Nanobody design against a putative pre-16S rRNA nuclease: worked problems

The target is a putative pre-16S rRNA nuclease from Mycoplasmatota, and the sequence shown may be one domain of it. Its name points to a role in trimming the precursor of 16S ribosomal RNA. The binder is a nanobody, a single antibody domain that meets its target mainly through three loops, CDR1, CDR2 and CDR3. The structures here are modelled, and whether a swap strengthens, weakens or preserves binding is also a computed judgement, not a measurement.

Target sequence: MRKLGLDLGNRTLGIALSDELGFLASGLETFRFEEKDFKSALDYTLKVIVQYNVDSVVLGLPKNMDGSLGEQANLTKEFKLDLERESNIKVILWDERLTSRMASNMMKSQNLKRKKRKKDIDKMAAIIILQGYLDSQG

Starting nanobody: QVQLQESGGGLVQAGGSLRLSCAASGSFFSPALAGWYRQAPGKQREFVAISFRDRTEYAGSVKGRFTISRDNAKNTVYLQMNSLEPEDTAVYYCNVKTAFNNYWGQGTQVTVSA

Predicted starting complex, target first:
Amino acid sequence: MRKLGLDLGNRTLGIALSDELGFLASGLETFRFEEKDFKSALDYTLKVIVQYNVDSVVLGLPKNMDGSLGEQANLTKEFKLDLERESNIKVILWDERLTSRMASNMMKSQNLKRKKRKKDIDKMAAIIILQGYLDSQG
Amino acid sequence: QVQLQESGGGLVQAGGSLRLSCAASGSFFSPALAGWYRQAPGKQREFVAISFRDRTEYAGSVKGRFTISRDNAKNTVYLQMNSLEPEDTAVYYCNVKTAFNNYWGQGTQVTVSA
């Protein structure tokens, strides 16, 4: 079954999906919603979980540079609880700092002439989060 | 932007060998999941082999007879097929998935005669 990677922002949800063997994270979509309308992001995530037979979700956990948790991290934790409650699927918080080297390498390889595509950038974060998790499991 | 071209298919007698090649017209973004799939007439396309970094996986029906490999310098993926059986007759498709794209080749026919 597939894994789902999420990067939750205040107006966007970056979405990545694994292959069925859990080797590669690929970008699926950037879902846009009204600022802080996390109910819409949750509802959309529930649809994706059903559509792609997702068995777990990897949700990026933003931290300040010193490792402390800020307001965005608290909103992310609330989203995890809501998602677990409504989906009955495990949601794994993934420290986004664990994927920093990967993010840099992927940005270098993807950052050709595509700087104007914001939806590709948002998907890139979700890809990096999910790929970091998948790599840790192998 | 990237196009995949398979080659190396053809007619071979049972017990024989073929080596399929899949050449990419451009560089893949790393990491990439490379694979081979096949479709016999009247059947659904089925998994044959995949390669991702240092890992490989094979369909049970081909394990031990087929070997997937990659030459990253040439942007080419190979499928060495040994001990071919008539049941291996199919169109073989190369597939490469990246973080942003999913590429398919047009396929190459492999026919194994008894």

Residues are numbered sequentially along each chain shown, not by an antibody scheme. The site on the target is largely greasy. A loop supplies Leu21, Phe23 and Leu24, a strand supplies Ser26 and Gly27, and helices supply Met106, Gln110, Met124 and Ile127, with the acidic Asp135 at one side. In the starting model, the binder's CDR1 and CDR2 cover the loop and part of the helices, while CDR3 runs along the strand and reaches the helices. Each trial changes the best design so far, called the template, and a variant that ranks better replaces it.

Problem: Trial 1 combines p.Phe29Ser + p.Phe52Trp + p.Phe100Tyr, one swap in each CDR. Phe29 becomes small and polar, Phe52 becomes a larger aromatic, and Phe100 gains a hydroxyl. Does the trio score above or below the template?

Solution: It scores far below, and the template stands. In the template, Phe29 packs against the target's Ser109 and Gln110, Phe52 covers Phe23 and Leu24, and Phe100 rests on Gln110, Met124 and Ile127. The variant's model is too uncertain to show what replaces these contacts. Serine has little surface to offer in place of a phenyl ring, which may contribute, but the trio cannot say which swap does the damage.

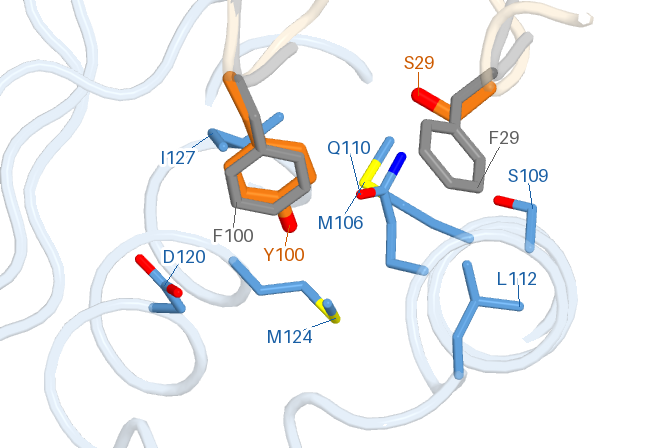
Close-up of p.Phe29Ser and p.Phe100Tyr laid onto the earlier design's pose, with old side chains gray, new ones orange, and the target's Met106, Ser109, Gln110, Leu112, Asp120, Met124 and Ile127 blue. Dashes in these pictures mark polar contacts in a single prediction; the description keeps to bonds found in a majority of the models.

Problem: Trial 2 makes one swap in CDR3, p.Phe100Gln, trading an aromatic ring for a polar amide. How does the variant rank?

Solution: It ranks far worse, so the template is unchanged. Phe100 packs on the target's Gln110, Met124 and Ile127, and two of those three are greasy. No reliable placement emerges for Gln100. The likely reason is that a polar amide is a poor match for Met124 and Ile127. Because this swap is alone, the large predicted loss belongs to it.

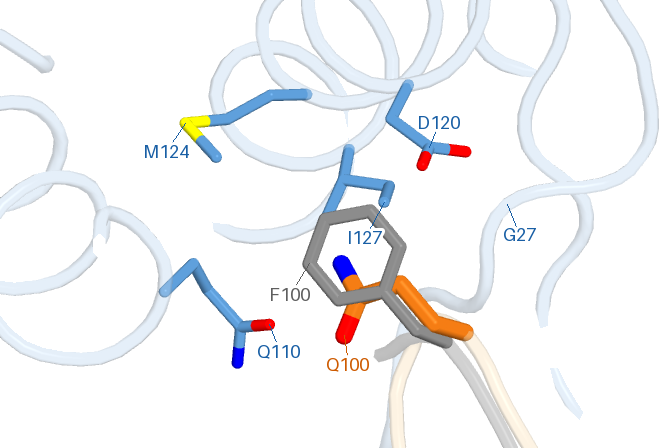
Close-up of p.Phe100Gln laid onto the earlier design's pose, with the target's Gly27, Gln110, Asp120, Met124 and Ile127.

Problem: Trial 3 joins p.Pro31Tyr in CDR1 with p.Lys97Arg + p.Phe100Ser in CDR3. One swap adds an aromatic ring, one keeps a positive charge, and one removes a ring. Is the variant more or less likely to bind?

Solution: It is much less likely to bind, by the model, and is set aside. In the template, Pro31 touches the target's Met106, Lys97 lies against Leu24, and Phe100 packs on Gln110, Met124 and Ile127. The variant's own contacts cannot be read with confidence. Serine is small and polar, so losing the ring at position 100 is a plausible contributor, as with glutamine there, but the three effects are not separated.

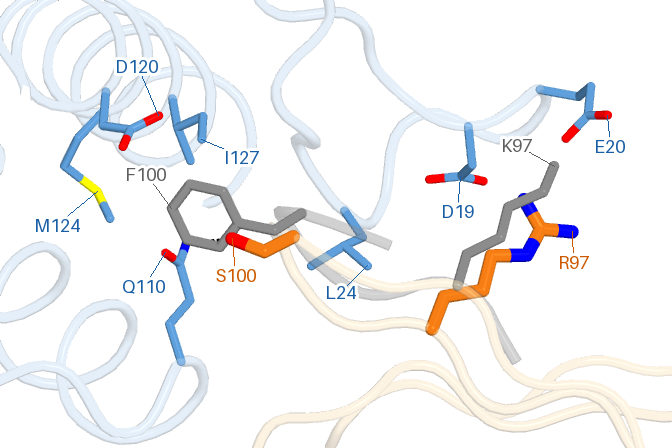
Close-up of p.Lys97Arg and p.Phe100Ser, with the target's Asp19, Glu20, Leu24, Gln110, Asp120, Met124 and Ile127.

Problem: Trial 4 makes p.Ile50Asp, placing a negative charge in CDR2 where a greasy side chain sits. Does predicted affinity rise or fall?

Solution: It falls, and the template stays. Ile50 packs on the target's Leu21 and Phe23. In the variant, Asp50 instead forms a salt bridge with the target's Lys47, and the whole binder is modelled in a different pose. An acid is unlikely to settle against Leu21 and Phe23, which may be why the original arrangement is abandoned. The new charge pair does not make up for it in the ranking.

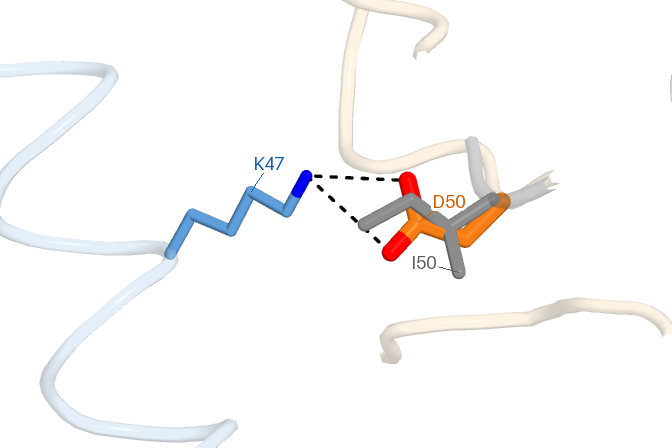
Close-up of p.Ile50Asp, with the old binder laid onto the new pose and the target's Lys47 drawn.

Problem: Trial 5 makes p.Lys97Asn in CDR3, replacing a long charged side chain with a short neutral one. Is the result a predicted gain or a predicted loss?

Solution: It is a large predicted loss, and the swap is not kept. Lys97 lies along the target's Leu24, and the model gives no dependable position for Asn97. Asparagine lacks lysine's long carbon chain, so it probably covers less of Leu24. It also lacks the positive charge, and this trial cannot tell the two differences apart.

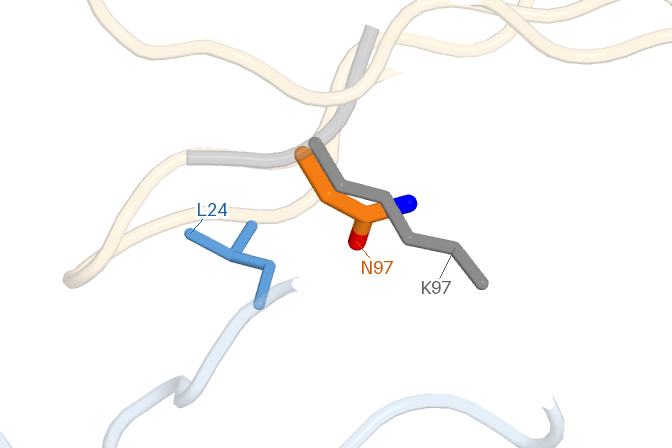
Close-up of p.Lys97Asn, with the target's Leu24.

Problem: Trial 6 returns to the same CDR3 position with p.Lys97Thr, again short and neutral but with a methyl group. How does it compare with the template?

Solution: It scores far below, so Lys97 remains. The contact at stake is again the one with the target's Leu24, and again the new side chain cannot be placed with confidence. Threonine's methyl is evidently not enough. As with asparagine, the shared differences are lost length and lost charge, and either could matter.

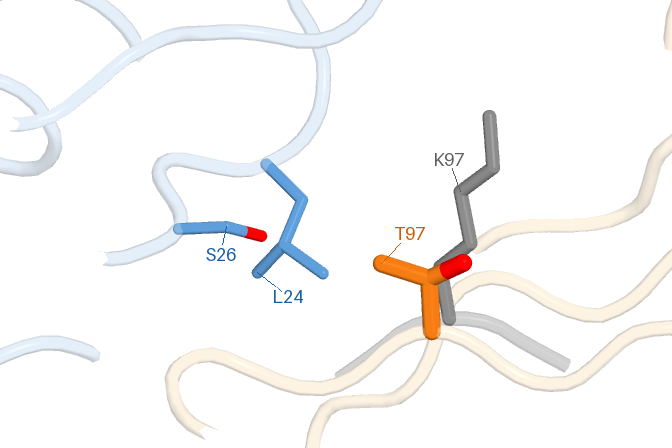
Close-up of p.Lys97Thr, with the target's Leu24 and Ser26.

Problem: Trial 7 combines p.Leu33Ile in CDR1 with p.Lys97Asn + p.Thr98Leu in CDR3. The first reshapes a greasy side chain, and the last makes a polar one greasy. Where does the variant rank?

Solution: It ranks far worse, and the template holds. Leu33 packs on the target's Asp19, Phe23 and Leu24, Lys97 on Leu24, and the backbone of Thr98 hydrogen-bonds to Ser26. None of these can be traced reliably in the variant. p.Lys97Asn alone already brings a loss this large, so it may account for most of the result. What the other two swaps add is unknown.

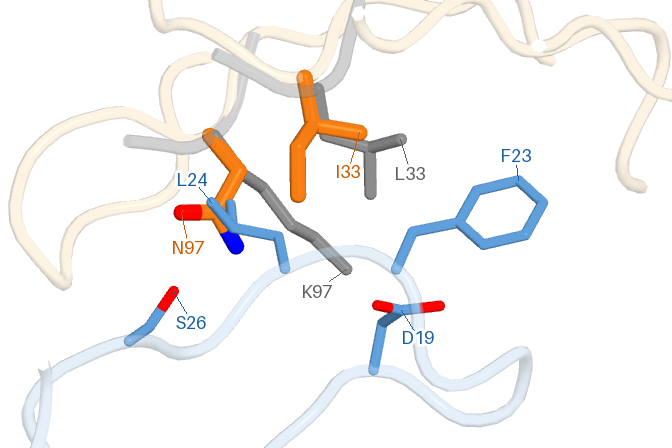
Close-up of p.Leu33Ile and p.Lys97Asn laid onto the earlier design's pose, with the target's Asp19, Phe23, Leu24 and Ser26.

Problem: Trial 8 pairs p.Ser30Thr + p.Pro31Val in CDR1 with p.Arg55Thr in CDR2. Two swaps are modest in size, and the third removes a long charged side chain. Does the variant score above the template?

Solution: No, it scores far below, and nothing is carried forward. Ser30 only grazes the target's Ser109, Pro31 packs on Met106, and Arg55 lies on Phe23. The variant's contacts are too uncertain to describe. Threonine is much shorter than arginine and should cover less of Phe23, which is one possible reason, but no swap is tested alone here.

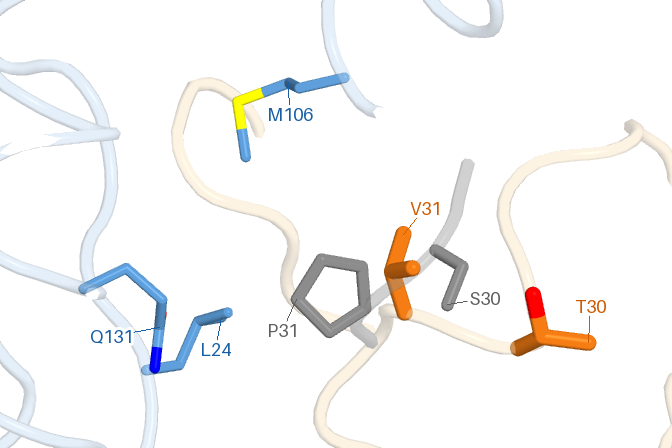
Close-up of p.Ser30Thr and p.Pro31Val laid onto the earlier design's pose, with the target's Leu24, Met106 and Gln131.

Problem: Trial 9 makes p.Ala99Glu in CDR3, turning a tiny neutral side chain into a longer acidic one. Is the variant more likely to bind, or less?

Solution: It is less likely to bind, by the model, and the template keeps Ala99. That residue shares a backbone-to-backbone hydrogen bond with the target's Gly27, and its side chain packs on Ile127. Glu99 has no trustworthy placement. A negative charge beside greasy Ile127 is a likely mismatch.

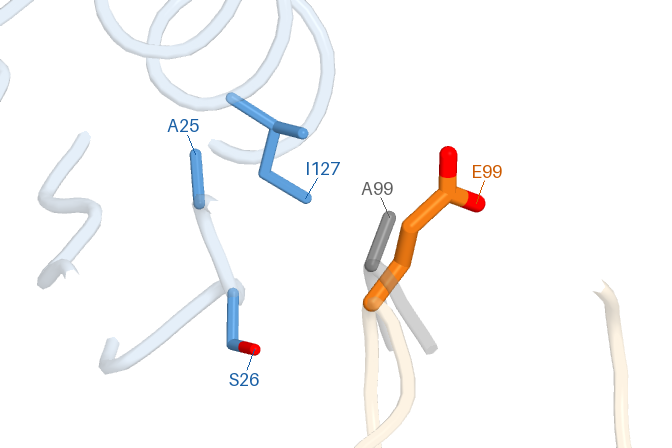
Close-up of p.Ala99Glu, with the target's Ala25, Ser26 and Ile127.

Problem: Trial 10 combines p.Ile50Val + p.Arg53Tyr in CDR2 with p.Thr98Asp in CDR3. One swap trims a greasy side chain, one removes a positive charge, and one adds a negative charge. What happens to predicted affinity?

Solution: It drops, and the template is retained. Ile50 packs on the target's Leu21 and Phe23, Arg53 forms a salt bridge with Asp135, and the backbone of Thr98 hydrogen-bonds to Ser26. The variant's interface is not modelled clearly. Tyrosine cannot form a salt bridge with Asp135, so that loss may count, though the trial does not isolate it.

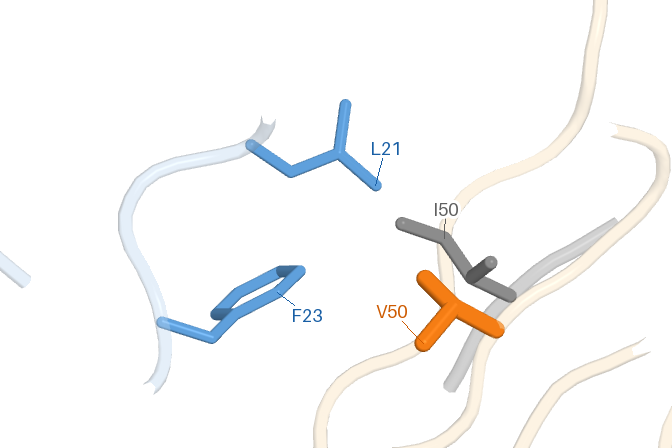
Close-up of p.Ile50Val, with the target's Leu21 and Phe23.

Problem: Trial 11 makes p.Ala99Thr in CDR3, a small increase in size with an added hydroxyl. Does it rank better or worse?

Solution: It ranks worse, so Ala99 stays. Here the new contacts are visible. Thr99 keeps the backbone pairing with the target's Gly27 and the packing on Ile127, and it adds Met106. At the same time, the neighbouring Phe100 loses its contact with Met124. The gain next to Met106 may therefore cost more than it brings.

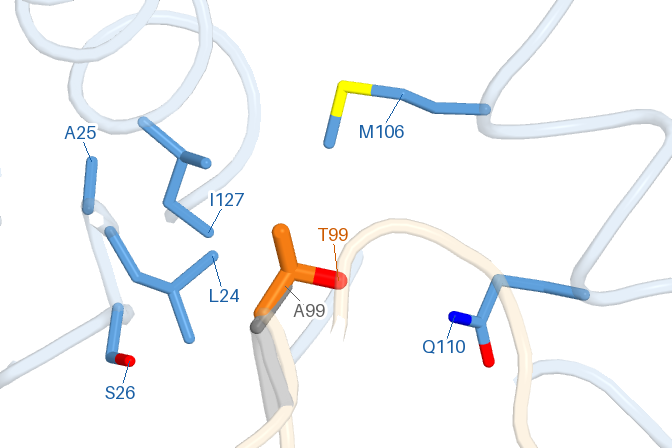
Close-up of p.Ala99Thr, with the target's Leu24, Ala25, Ser26, Met106, Gln110 and Ile127.

Problem: Trial 12 joins p.Phe29Leu in CDR1, p.Arg55Lys in CDR2 and p.Thr98Phe in CDR3. The first two are fairly conservative, while the third adds a bulky ring. Is this a predicted gain or loss?

Solution: It is a predicted loss, and the template is untouched. Phe29 packs on the target's Ser109 and Gln110, Arg55 on Phe23, and the backbone of Thr98 hydrogen-bonds to Ser26. The variant offers no clear view of what follows. Phenylalanine's bulk might disturb the strand-facing part of CDR3, but the blame could equally lie with either partner.

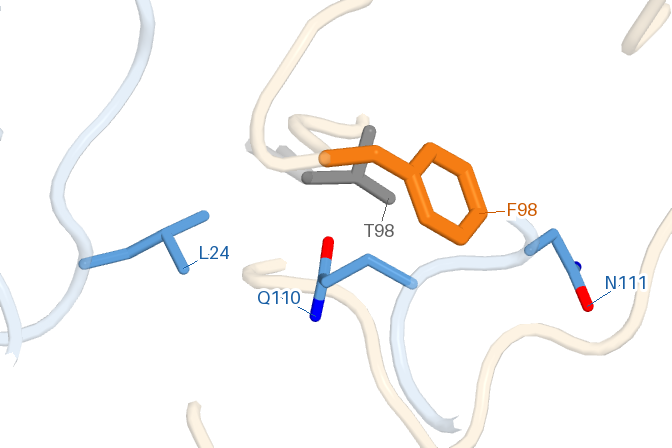
Close-up of p.Thr98Phe, with the target's Leu24, Gln110 and Asn111.

Problem: Trial 13 makes p.Phe29Ser in CDR1, a swap from trial 1, now on its own. Where does it score?

Solution: It scores below the template, though not by the wide margin of the trio in trial 1. Phe29 stays in place. Its packing on the target's Ser109 and Gln110 disappears, and Ser29 holds no steady contact, as expected of so small a side chain. Elsewhere, the binder's Lys97 now lies near the target's Arg2, a pairing of like charges that may also be unfavorable.

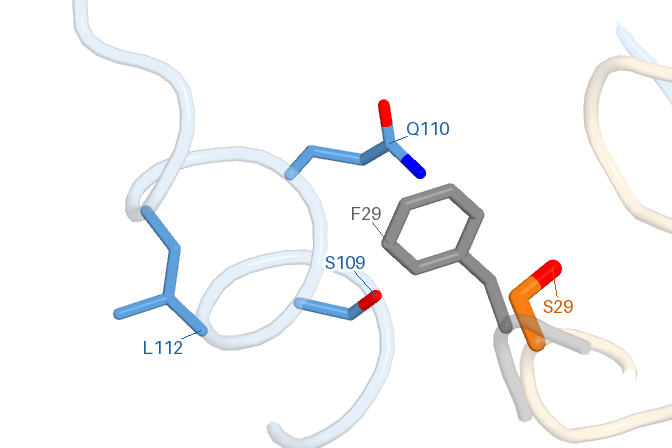
Close-up of p.Phe29Ser, with the target's Ser109, Gln110 and Leu112.

Problem: Trial 14 combines p.Phe29Tyr + p.Leu33Ala in CDR1 with p.Phe52Ile in CDR2. One ring gains a hydroxyl, one greasy side chain is cut short, and one ring becomes a branched chain. How does the trio fare?

Solution: It fares far worse in the ranking, and the template survives. Phe29 packs on the target's Ser109 and Gln110, Leu33 on Asp19, Phe23 and Leu24, and Phe52 on Phe23 and Leu24. The replacements cannot be located with confidence. Leu33 and Phe52 share the Phe23 and Leu24 patch, and both become smaller, so weaker coverage there is a reasonable suspicion.

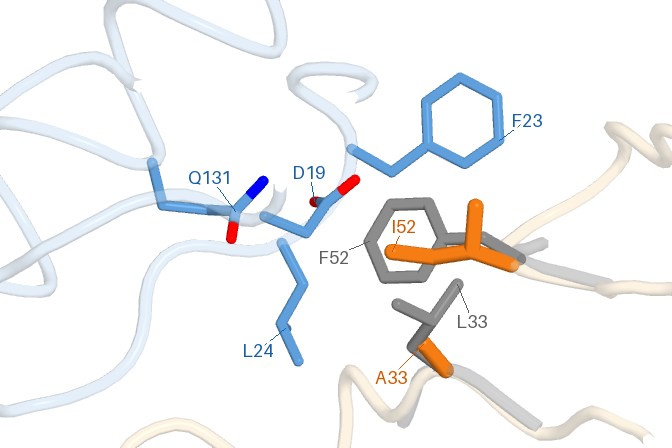
Close-up of p.Leu33Ala and p.Phe52Ile laid onto the earlier design's pose, with the target's Asp19, Phe23, Leu24 and Gln131.

Problem: Trial 15 takes p.Ile50Val in CDR2, part of trial 10, and tests it alone. It removes one carbon from a greasy side chain. Does the variant score above or below the template?

Solution: It scores above, and Val50 enters the template. The contacts do not explain why. Ile50 packs on the target's Leu21 and Phe23, while Val50 only skims them, and Lys97 again comes near the like-charged Arg2. What can be said is that valine stays greasy, unlike aspartate. The loss in trial 10 therefore probably stems from its other swaps or from the combination.

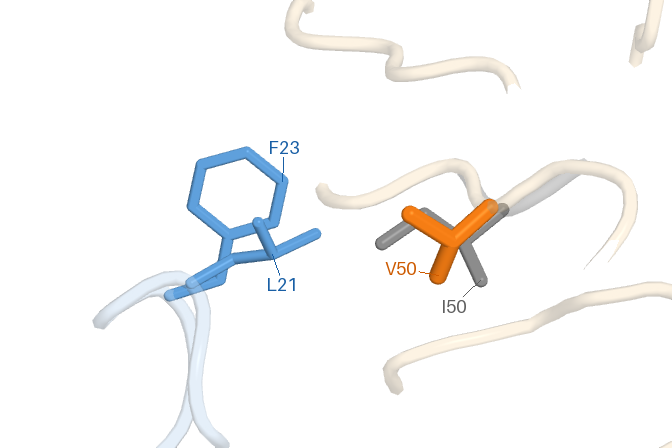
Close-up of p.Ile50Val, with the target's Leu21 and Phe23.

Problem: Trial 16 starts from the Val50 template and makes p.Phe29Lys in CDR1, replacing a ring with a long, positively charged chain. Does predicted affinity rise?

Solution: It falls, and the Val50 template remains. Phe29 packs on the target's Ser109 and Gln110. Lys29 loses that packing but gains a hydrogen bond from its backbone to Ser109. The bond does not appear to compensate for the missing ring.

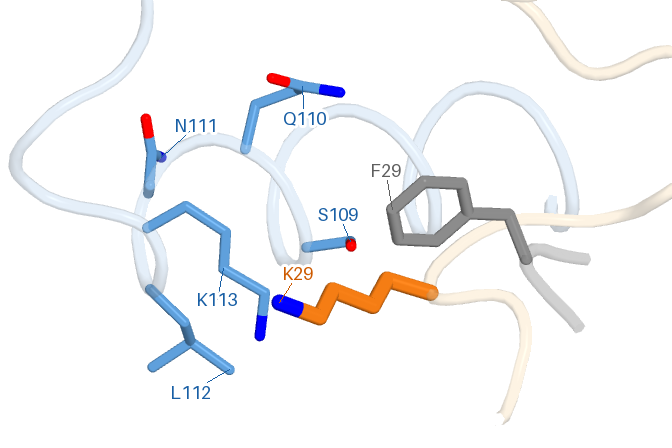
Close-up of p.Phe29Lys, with the target's Ser109, Gln110, Asn111, Leu112 and Lys113.

Problem: Trial 17 adds p.Phe29Asp in CDR1 and p.Ala99Tyr + p.Phe100Leu in CDR3 to the Val50 template. An acid replaces one ring, a new ring appears at position 99, and a smaller greasy side chain takes position 100. Is the variant more or less likely to bind?

Solution: It is more likely to bind, by the model, and becomes the template. Tyr99 keeps the backbone pairing with the target's Gly27 and the packing on Ile127, and it adds Leu24, Met106 and Gln131. Leu100 keeps Met124 and Ile127 but gives up Met106 and Gln110. Asp29 packs on Gln110 and hydrogen-bonds to it through its backbone. Lys97 leaves both Arg2 and Leu24. The broad new surface of Tyr99 is a plausible source of the gain, but the three swaps are never separated.

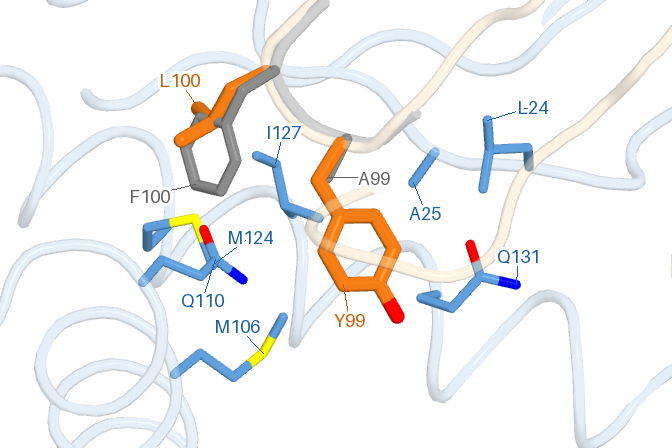
Close-up of p.Ala99Tyr and p.Phe100Leu, with the target's Leu24, Ala25, Met106, Gln110, Met124, Ile127 and Gln131.

The best design overall is this last template, carrying p.Phe29Asp + p.Ile50Val + p.Ala99Tyr + p.Phe100Leu. It ranks far better than the starting nanobody, and its modelled interface earns moderate confidence.

Final nanobody: QVQLQESGGGLVQAGGSLRLSCAASGSFDSPALAGWYRQAPGKQREFVAVSFRDRTEYAGSVKGRFTISRDNAKNTVYLQMNSLEPEDTAVYYCNVKTYLNNYWGQGTQVTVSA

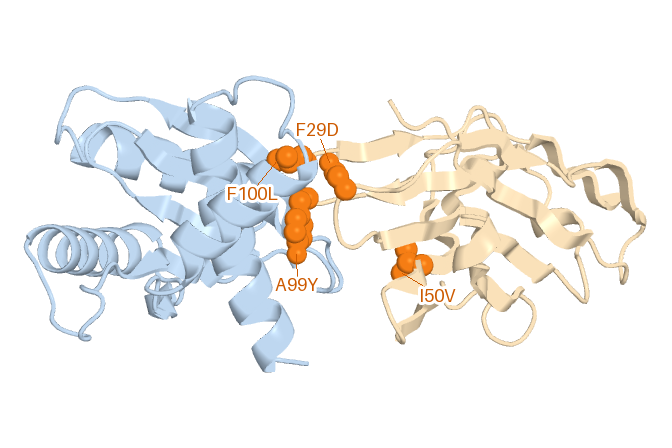
The whole final complex, with the target pale blue, the binder pale orange, and the side chains that differ from the start shown as orange spheres.

What does this target want from a binder? The predictions favor a greasy CDR3 tip. Position 100 should be nonpolar: glutamine alone is strongly disfavored, while leucine appears in the best design. Position 99 seems to suit a large aromatic that spans Leu24, Met106 and Ile127, since glutamate and threonine both rank worse alone, though tyrosine is tested only in company. Lysine is the safe choice at 97, where asparagine and threonine each cost a great deal. Its contact with Leu24 is not the full story, because the best design lacks it.

In CDR2, position 50 favors a modest greasy side chain, valine over isoleucine, and not aspartate. Phe52 and Arg55 cover Phe23, and Arg53 pairs with Asp135. In CDR1, Leu33 covers Phe23 and Leu24. These four, like Thr98 with its backbone bond to Ser26, change only in losing combinations, so keeping them is prudent rather than proven. At position 29, serine and lysine rank worse than phenylalanine, and aspartate is supported only alongside its two partners. Above all, the predictions advise against placing polar or charged side chains where the binder meets the target's greasy patches, and against trusting a contact count alone, since the swap to Val50 improves the ranking while touching less.